Engineer: The target is a DUF2508 family protein from Companilactobacillus: MLQVKPKSVIYRRSQTPISDERQTVIDEISKESVYLERAIDNLQHQFEHMDQLRKNYSDLFSSPFLMLKLEGSLLNAYSLRKCYDAELRKLVAESD

The starting minibinder is: MNLSPEERRADQERYRRIVNGYADGALAELDKAIAVAQGPRSLAPLEQIKRDWEEIKREVNALF

Predicted starting complex, target first:
Amino acid sequence: MLQVKPKSVIYRRSQTPISDERQTVIDEISKESVYLERAIDNLQHQFEHMDQLRKNYSDLFSSPFLMLKLEGSLLNAYSLRKCYDAELRKLVAESD
Amino acid sequence: MNLSPEERRADQERYRRIVNGYADGALAELDKAIAVAQGPRSLAPLEQIKRDWEEIKREVNALF
């Protein structure tokens, strides 16, 4: 049932040591992707909160440059997510 | 706006506090993602996003 291999277990049946090392890289990038997704979710919520706050305080300190910068920041995070997804897809395809 | 000077200052302070709270939330999650990032291609965009939120804090804190 379990194909999750403890790194210290000597009982390995893999014929391709490179495949096992590639799985380790896949696992590491997957971990990074999880943290990025959590960051993106938070950034998205904070962006929405800032947008609502701007509307509620429009007479005080609503700056369109700040919201544009935050939008650009969110787009940068999305672009990074796409890079992780592309790298994972490439590694998985090479592991079949 | 029909606010007195004291009311306007109170609104500015409330706005400042709320924005710092939102920014601190974003920065905390960014720091976690930065801590696990494995190379400069991941770190550069994350650190730029962090700088953008730090700039928001600087701007709102300079309102007085």

Analyst: Every structure and effect here is predicted by computation, not measured.

Engineer: Binder Ala33 rests on target Tyr35, and binder Gln38 on target Glu32. Does p.Ala33Leu/p.Gln38Gly give the target a stronger partner?

Analyst: No, a much weaker one is predicted. Leucine adds target Leu36, but glycine loses its contact, and the binder lets go of target Asn42 and Leu43. Added bulk or a looser loop may unseat the first helix.

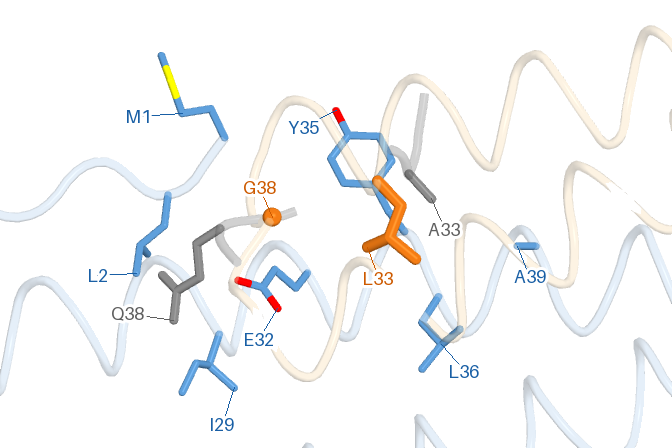
Mutations p.Ala33Leu/p.Gln38Gly, with old side chains gray, new ones orange, and target residues, including Glu32, Tyr35 and Leu36, blue. These views use one predicted model apiece and draw its polar contacts as dashes; the text counts only contacts that most of the models share.

Engineer: Binder Ala37 grazes target Glu32, while binder Ile49 sits against target Leu43, Ser73, Asn76 and Ala77. Does p.Ala37Asp/p.Ile49Leu weaken binding?

Analyst: Yes, sharply, in the prediction. Aspartate hydrogen-bonds to target Tyr84 but puts negative charge beside Glu32, and leucine loses Asn76 and Ala77. Repulsion and poorer fit could both contribute.

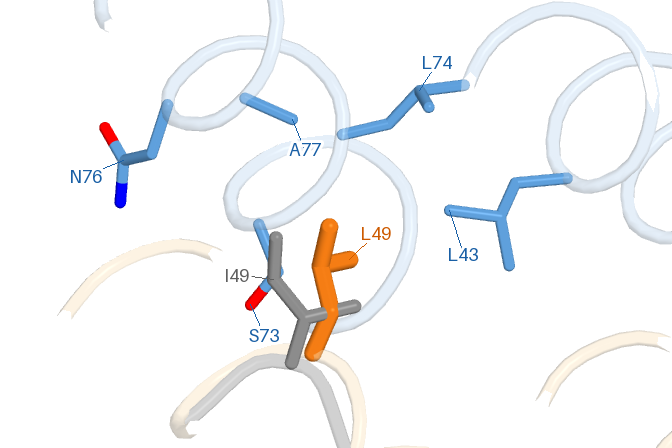
Mutation p.Ile49Leu with target Leu43, Ser73, Asn76 and Ala77.

Engineer: Binder Gly25 brushes target Asn42 and Gln46. If the binder carried p.Gly25Gln/p.Ile49Asn, replacing that same isoleucine, would binding get stronger?

Analyst: No, it is expected to weaken greatly. The binder cannot be placed reliably, so its contacts are unknown. A polar asparagine may suit the isoleucine's partly hydrophobic site poorly.

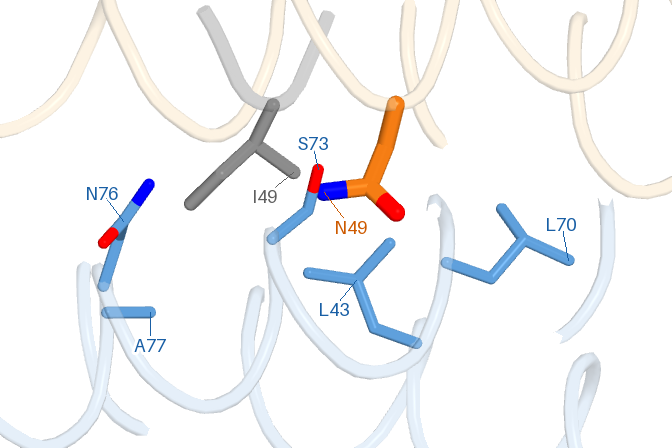
Mutation p.Ile49Asn with target Leu43, Ser73 and Ala77.

Engineer: Binder Gln38 touches target Glu32, and binder Leu63 has no consistent partner. What's the likely effect of p.Gln38Met/p.Leu63Tyr?

Analyst: Likely no real change, so the start remains the running best. Methionine still meets Glu32, with a backbone hydrogen bond, and tyrosine only skims target Leu60, apparently adding little.

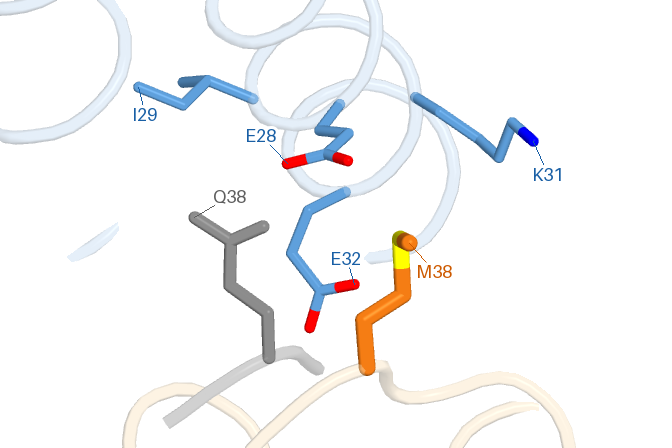
Mutation p.Gln38Met with target Glu28, Lys31 and Glu32.

Engineer: Binder Tyr22, midway along the first helix, covers target Gln46, His49, Met50 and Leu53. Could you check whether p.Tyr22Thr/p.Leu63Met makes a stronger partner?

Analyst: Yes, a stronger one is predicted, and it becomes the running best. Threonine gives up Leu53 but hydrogen-bonds to His49, while methionine lightly touches target Leu60. The new bond may help, though neither mutation can take the credit alone.

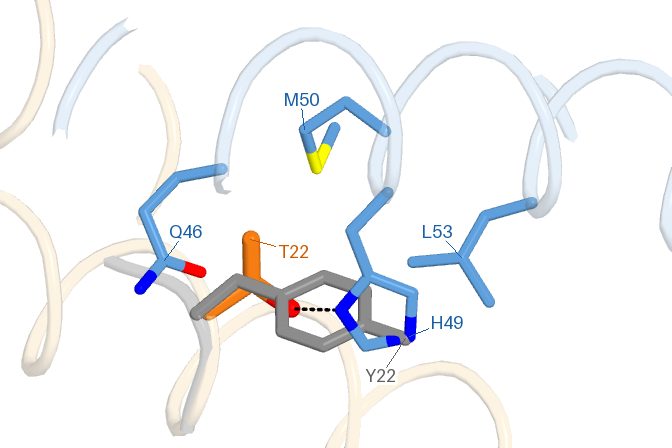
Mutation p.Tyr22Thr with target Gln46, His49, Met50 and Leu53.

Engineer: Binder Gln38 holds target Glu32, and binder Ile56, on the second helix, meets target Leu66 and Leu70. Does p.Gln38Arg/p.Ile56Met weaken binding?

Analyst: No, modelled binding looks unaffected, and neither is kept. Arginine adds target Glu28 and methionine adds target Met50. Both preserve the old contacts, which may explain the tolerance.

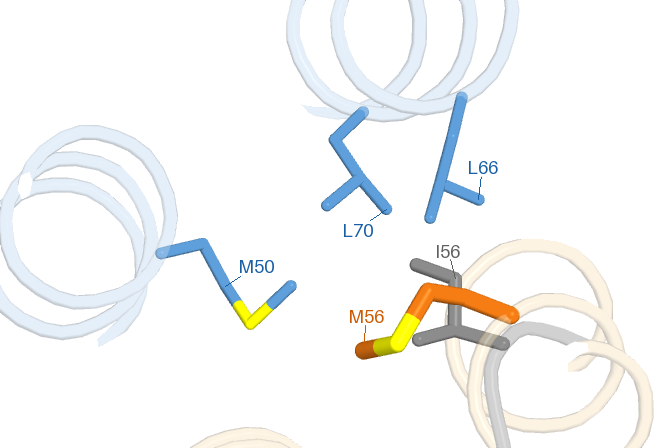
Mutation p.Ile56Met with target Met50, Leu66 and Leu70.

Engineer: Binder Leu30 just reaches target Leu43, and binder Ile56 has those two leucine partners. Would p.Leu30Ile/p.Ile56Thr strengthen binding?

Analyst: No, it is predicted to weaken instead. The binder shifts, bringing its Ile30 against target Met50, while threonine leaves the leucines and only grazes target Gln46. A small polar side chain probably covers that hydrophobic patch badly, though either mutation could drive the shift.

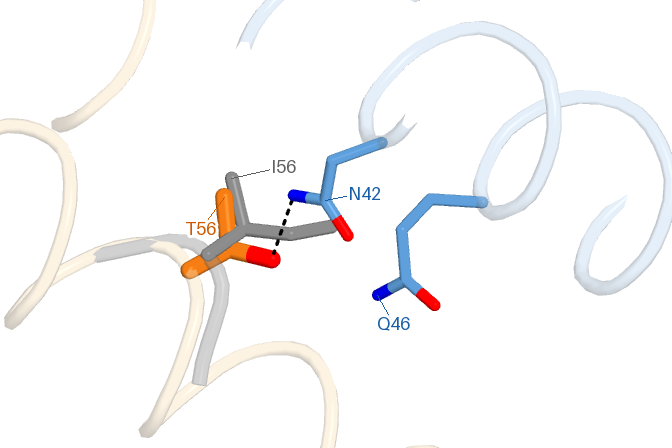
Mutation p.Ile56Thr with target Asn42 and Gln46, the old binder overlaid on the new pose.

Engineer: Binder Thr22 contacts target Gln46, His49 and Met50, and binder Pro45 lies on target Leu80. What's the likely effect of p.Thr22Tyr/p.Pro45Arg?

Analyst: Likely a gain in binding, and both enter the running best. The binder repositions, and the restored tyrosine now lies along target Asn42, His45 and Gln46. Arginine keeps Leu80 and hydrogen-bonds to target Ser79, while binder Arg8, Asp11 and Gln12 gain interactions with target Tyr57. Arginine's long stem and polar tip plausibly suit its mixed site, but the gain belongs to the pair.

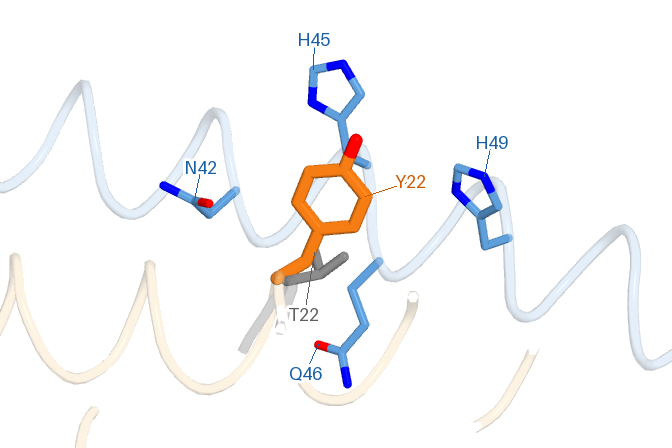
Mutation p.Thr22Tyr with target Asn42, His45, Gln46 and His49, the old binder overlaid on the new pose.

Engineer: Binder Ala26 nestles against target Ala39 and Leu43, and binder Val36 against target Lys31, Glu32 and Tyr35. Does p.Ala26Ser/p.Val36Trp make a stronger partner?

Analyst: No, a far weaker one is predicted, with no dependable placement to explain it. Tryptophan might be too bulky, or serine too polar for its hydrophobic neighbours.

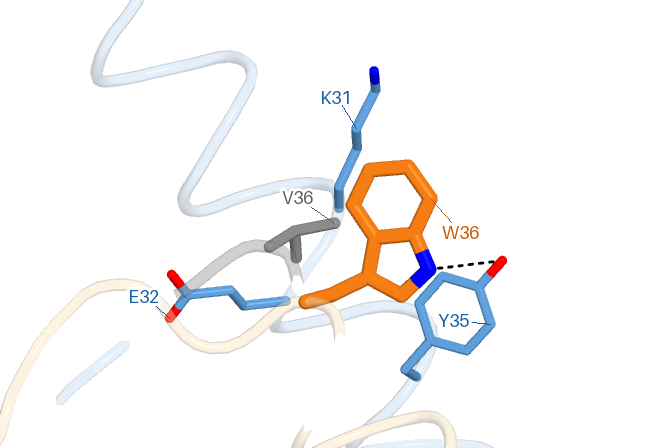
Mutation p.Val36Trp with target Lys31, Glu32 and Tyr35.

Engineer: Binder Val19 touches target His49 and Met50, and binder Lys32 leans on target Tyr35. Does p.Val19Met/p.Lys32Tyr weaken binding?

Analyst: No, computed binding looks unaffected, so the running best stands. Methionine adds target Gln46 and tyrosine keeps Tyr35. The larger side chains seem to do much the same job.

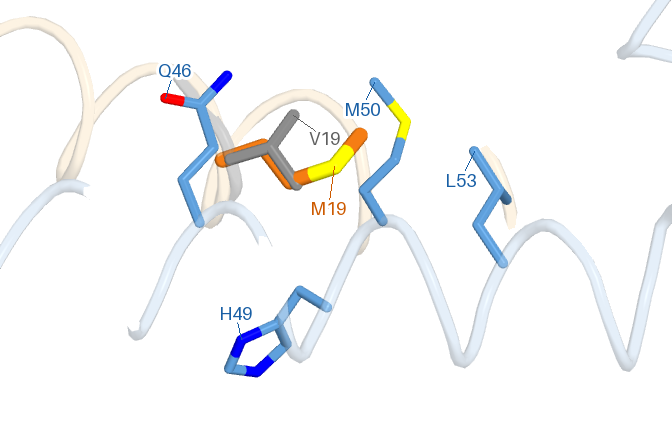
Mutation p.Val19Met with target Gln46, His49 and Met50.

Engineer: Binder Leu30 now meets target Ala39, and binder Ile49 meets target Asn76, Ala77 and Leu80. With p.Leu30Ile/p.Ile49Arg, would binding get stronger?

Analyst: No, a large loss is predicted, and the binder's position is too uncertain to read contacts. Burying arginine's charge could be costly. All three replacements of binder Ile49 accompany large losses, suggesting its shape matters, although each comes with another mutation.

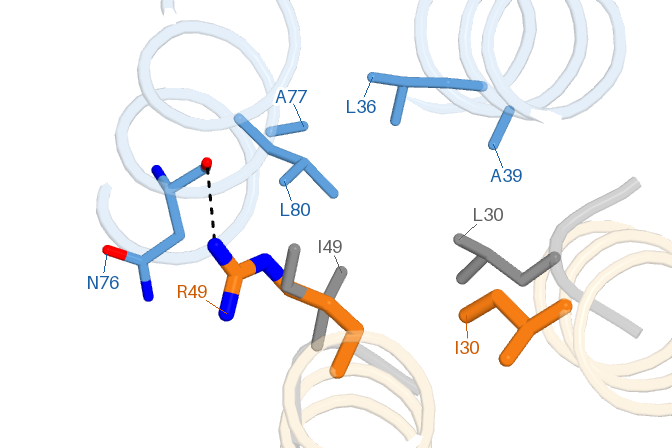
Mutations p.Leu30Ile/p.Ile49Arg with target Ala39, Asn76, Ala77 and Leu80.

Engineer: Binder Tyr15 lies against target Gln52, Leu53 and Tyr57 and hydrogen-bonds to Asn56. Binder Val19 still meets target His49 and Met50. What's the likely effect of p.Tyr15Trp/p.Val19Gln?

Analyst: Likely no real change, and neither is kept. Tryptophan covers the same patch without that bond, and glutamine hydrogen-bonds to target Gln46 and His49. Binder Met63 loses target Met50 and Leu60, so gains and losses may cancel.

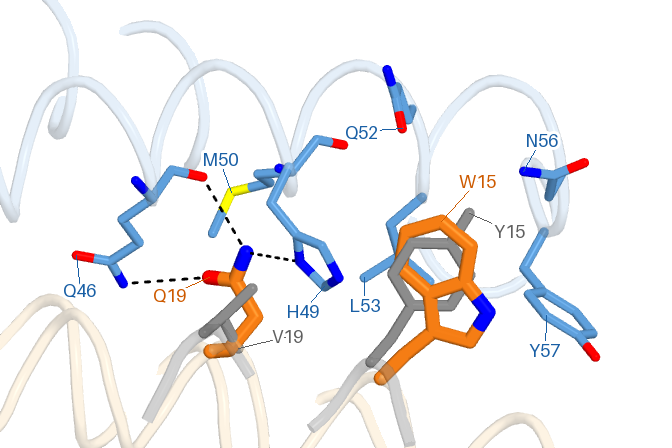
Mutations p.Tyr15Trp/p.Val19Gln with target Gln46, His49, Leu53, Asn56 and Tyr57.

Engineer: Binder Ala37 skims target Glu32, while binder Glu59 touches target Leu66 and forms a salt bridge with Lys69. Does p.Ala37Thr/p.Glu59Gln give a stronger partner than the running best?

Analyst: No, a weaker one is expected. Threonine only brushes target Glu32 and Tyr84, and glutamine keeps Leu66 but loses Lys69. The missing charge pair is a plausible cause, though it isn't isolated.

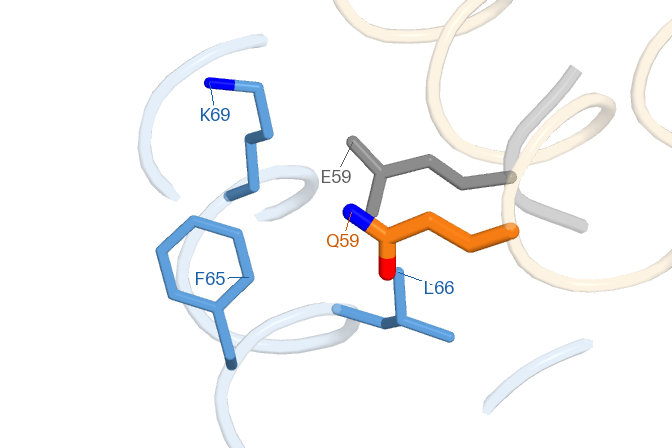
Mutation p.Glu59Gln with target Phe65, Leu66 and Lys69.

Engineer: Binder Tyr15 spans the patch around target Leu53, and binder Ala26 faces target Ala39 and Leu43. Does p.Tyr15His/p.Ala26Leu weaken binding?

Analyst: Yes, it is predicted to. Histidine keeps Leu53 and hydrogen-bonds to target His49, but gives up target Gln52, Asn56 and Tyr57. Leucine keeps alanine's partners. Since tryptophan is tolerated at binder position 15, histidine's ring may be too small, though leucine could contribute.

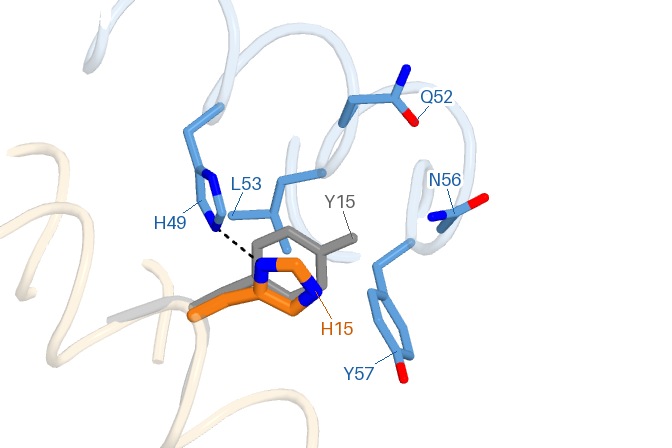
Mutation p.Tyr15His with target His49, Gln52, Leu53, Asn56 and Tyr57.

Engineer: Binder Pro40, in the loop, has no lasting contact, and binder Trp53 rests on target Leu43. Would p.Pro40Ser/p.Trp53Thr strengthen binding?

Analyst: Yes, predicted binding gets stronger, and both are kept. Serine just reaches target Glu32, and threonine grazes target Leu43 and Ser73, which hardly explains the gain. The first helix adds contacts with target Glu28, Gln46 and His49, though others are lost, so perhaps less bulk or a freer loop lets it settle.

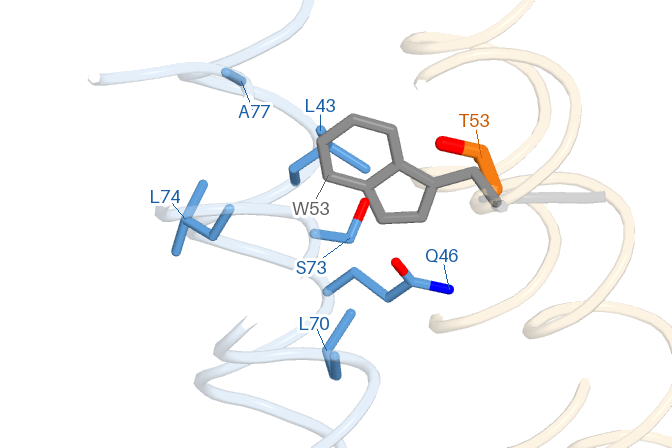
Mutation p.Trp53Thr with target Leu43, Leu70 and Ser73.

Engineer: Binder Lys32 lies on target Tyr35, near the like charge of target Arg38, and binder Phe64 touches target Leu53 and Leu60. What's the likely effect of p.Lys32Arg/p.Phe64Tyr?

Analyst: Likely no real change, and neither is kept. Arginine retains Tyr35, and tyrosine retains Leu60 but loses Leu53. Both swaps probably preserve enough of the original chemistry.

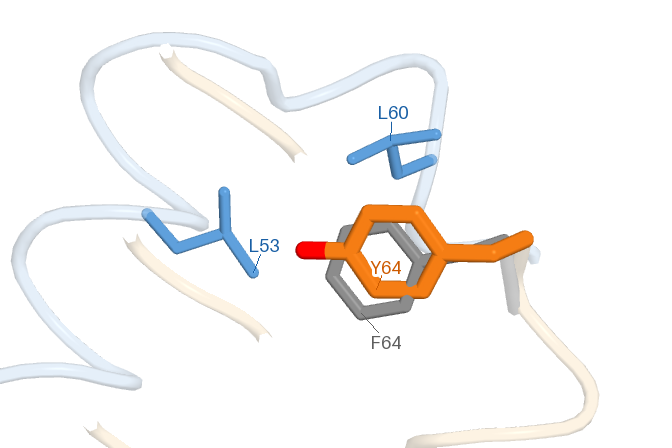
Mutation p.Phe64Tyr with target Leu53 and Leu60.

Engineer: Which design is best across these steps?

Analyst: The one carrying p.Pro40Ser/p.Pro45Arg/p.Trp53Thr/p.Leu63Met, with a confidently modelled interface and far stronger predicted binding than the start: MNLSPEERRADQERYRRIVNGYADGALAELDKAIAVAQGSRSLARLEQIKRDTEEIKREVNAMF

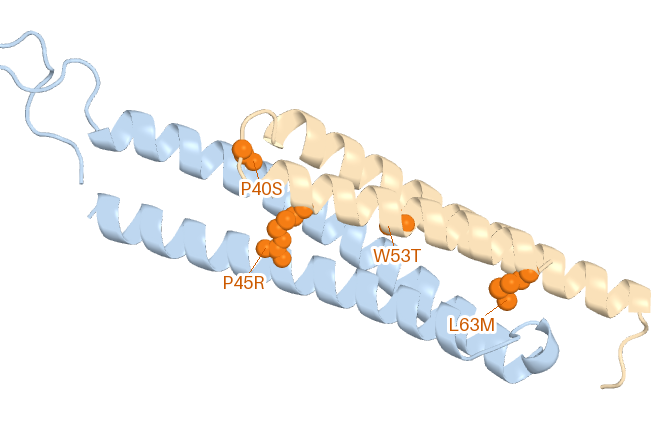
The final complex, with the target pale blue, the binder pale orange and side chains that differ from the start as orange spheres.

Engineer: What does this target want from a binder?

Analyst: The predictions favor two helices combining hydrophobic fit with well-placed polar groups, though paired mutations make each position's role an inference. On the first, they favor a large aromatic at binder position 15 against target Leu53 and Tyr57, with binder Tyr22 along target His45 and Gln46, and compact Ala26 and Val36 further along the binder.

On the second, they favor binder Arg45 reaching target Ser79 and Leu80, isoleucine at 49 against target Asn76 and Ala77, hydrophobic side chains at 56 and 63 around target Leu66, and an acid at 59 for target Lys69. Binder position 53 need not be large.

They argue against replacing binder Ile49, shrinking the ring at 15, making 56 small and polar, neutralizing 59, or placing an acid beside target Glu32. Extra bulk at binder positions 33 and 36 also looks risky, and added contacts alone often leave predicted binding unchanged.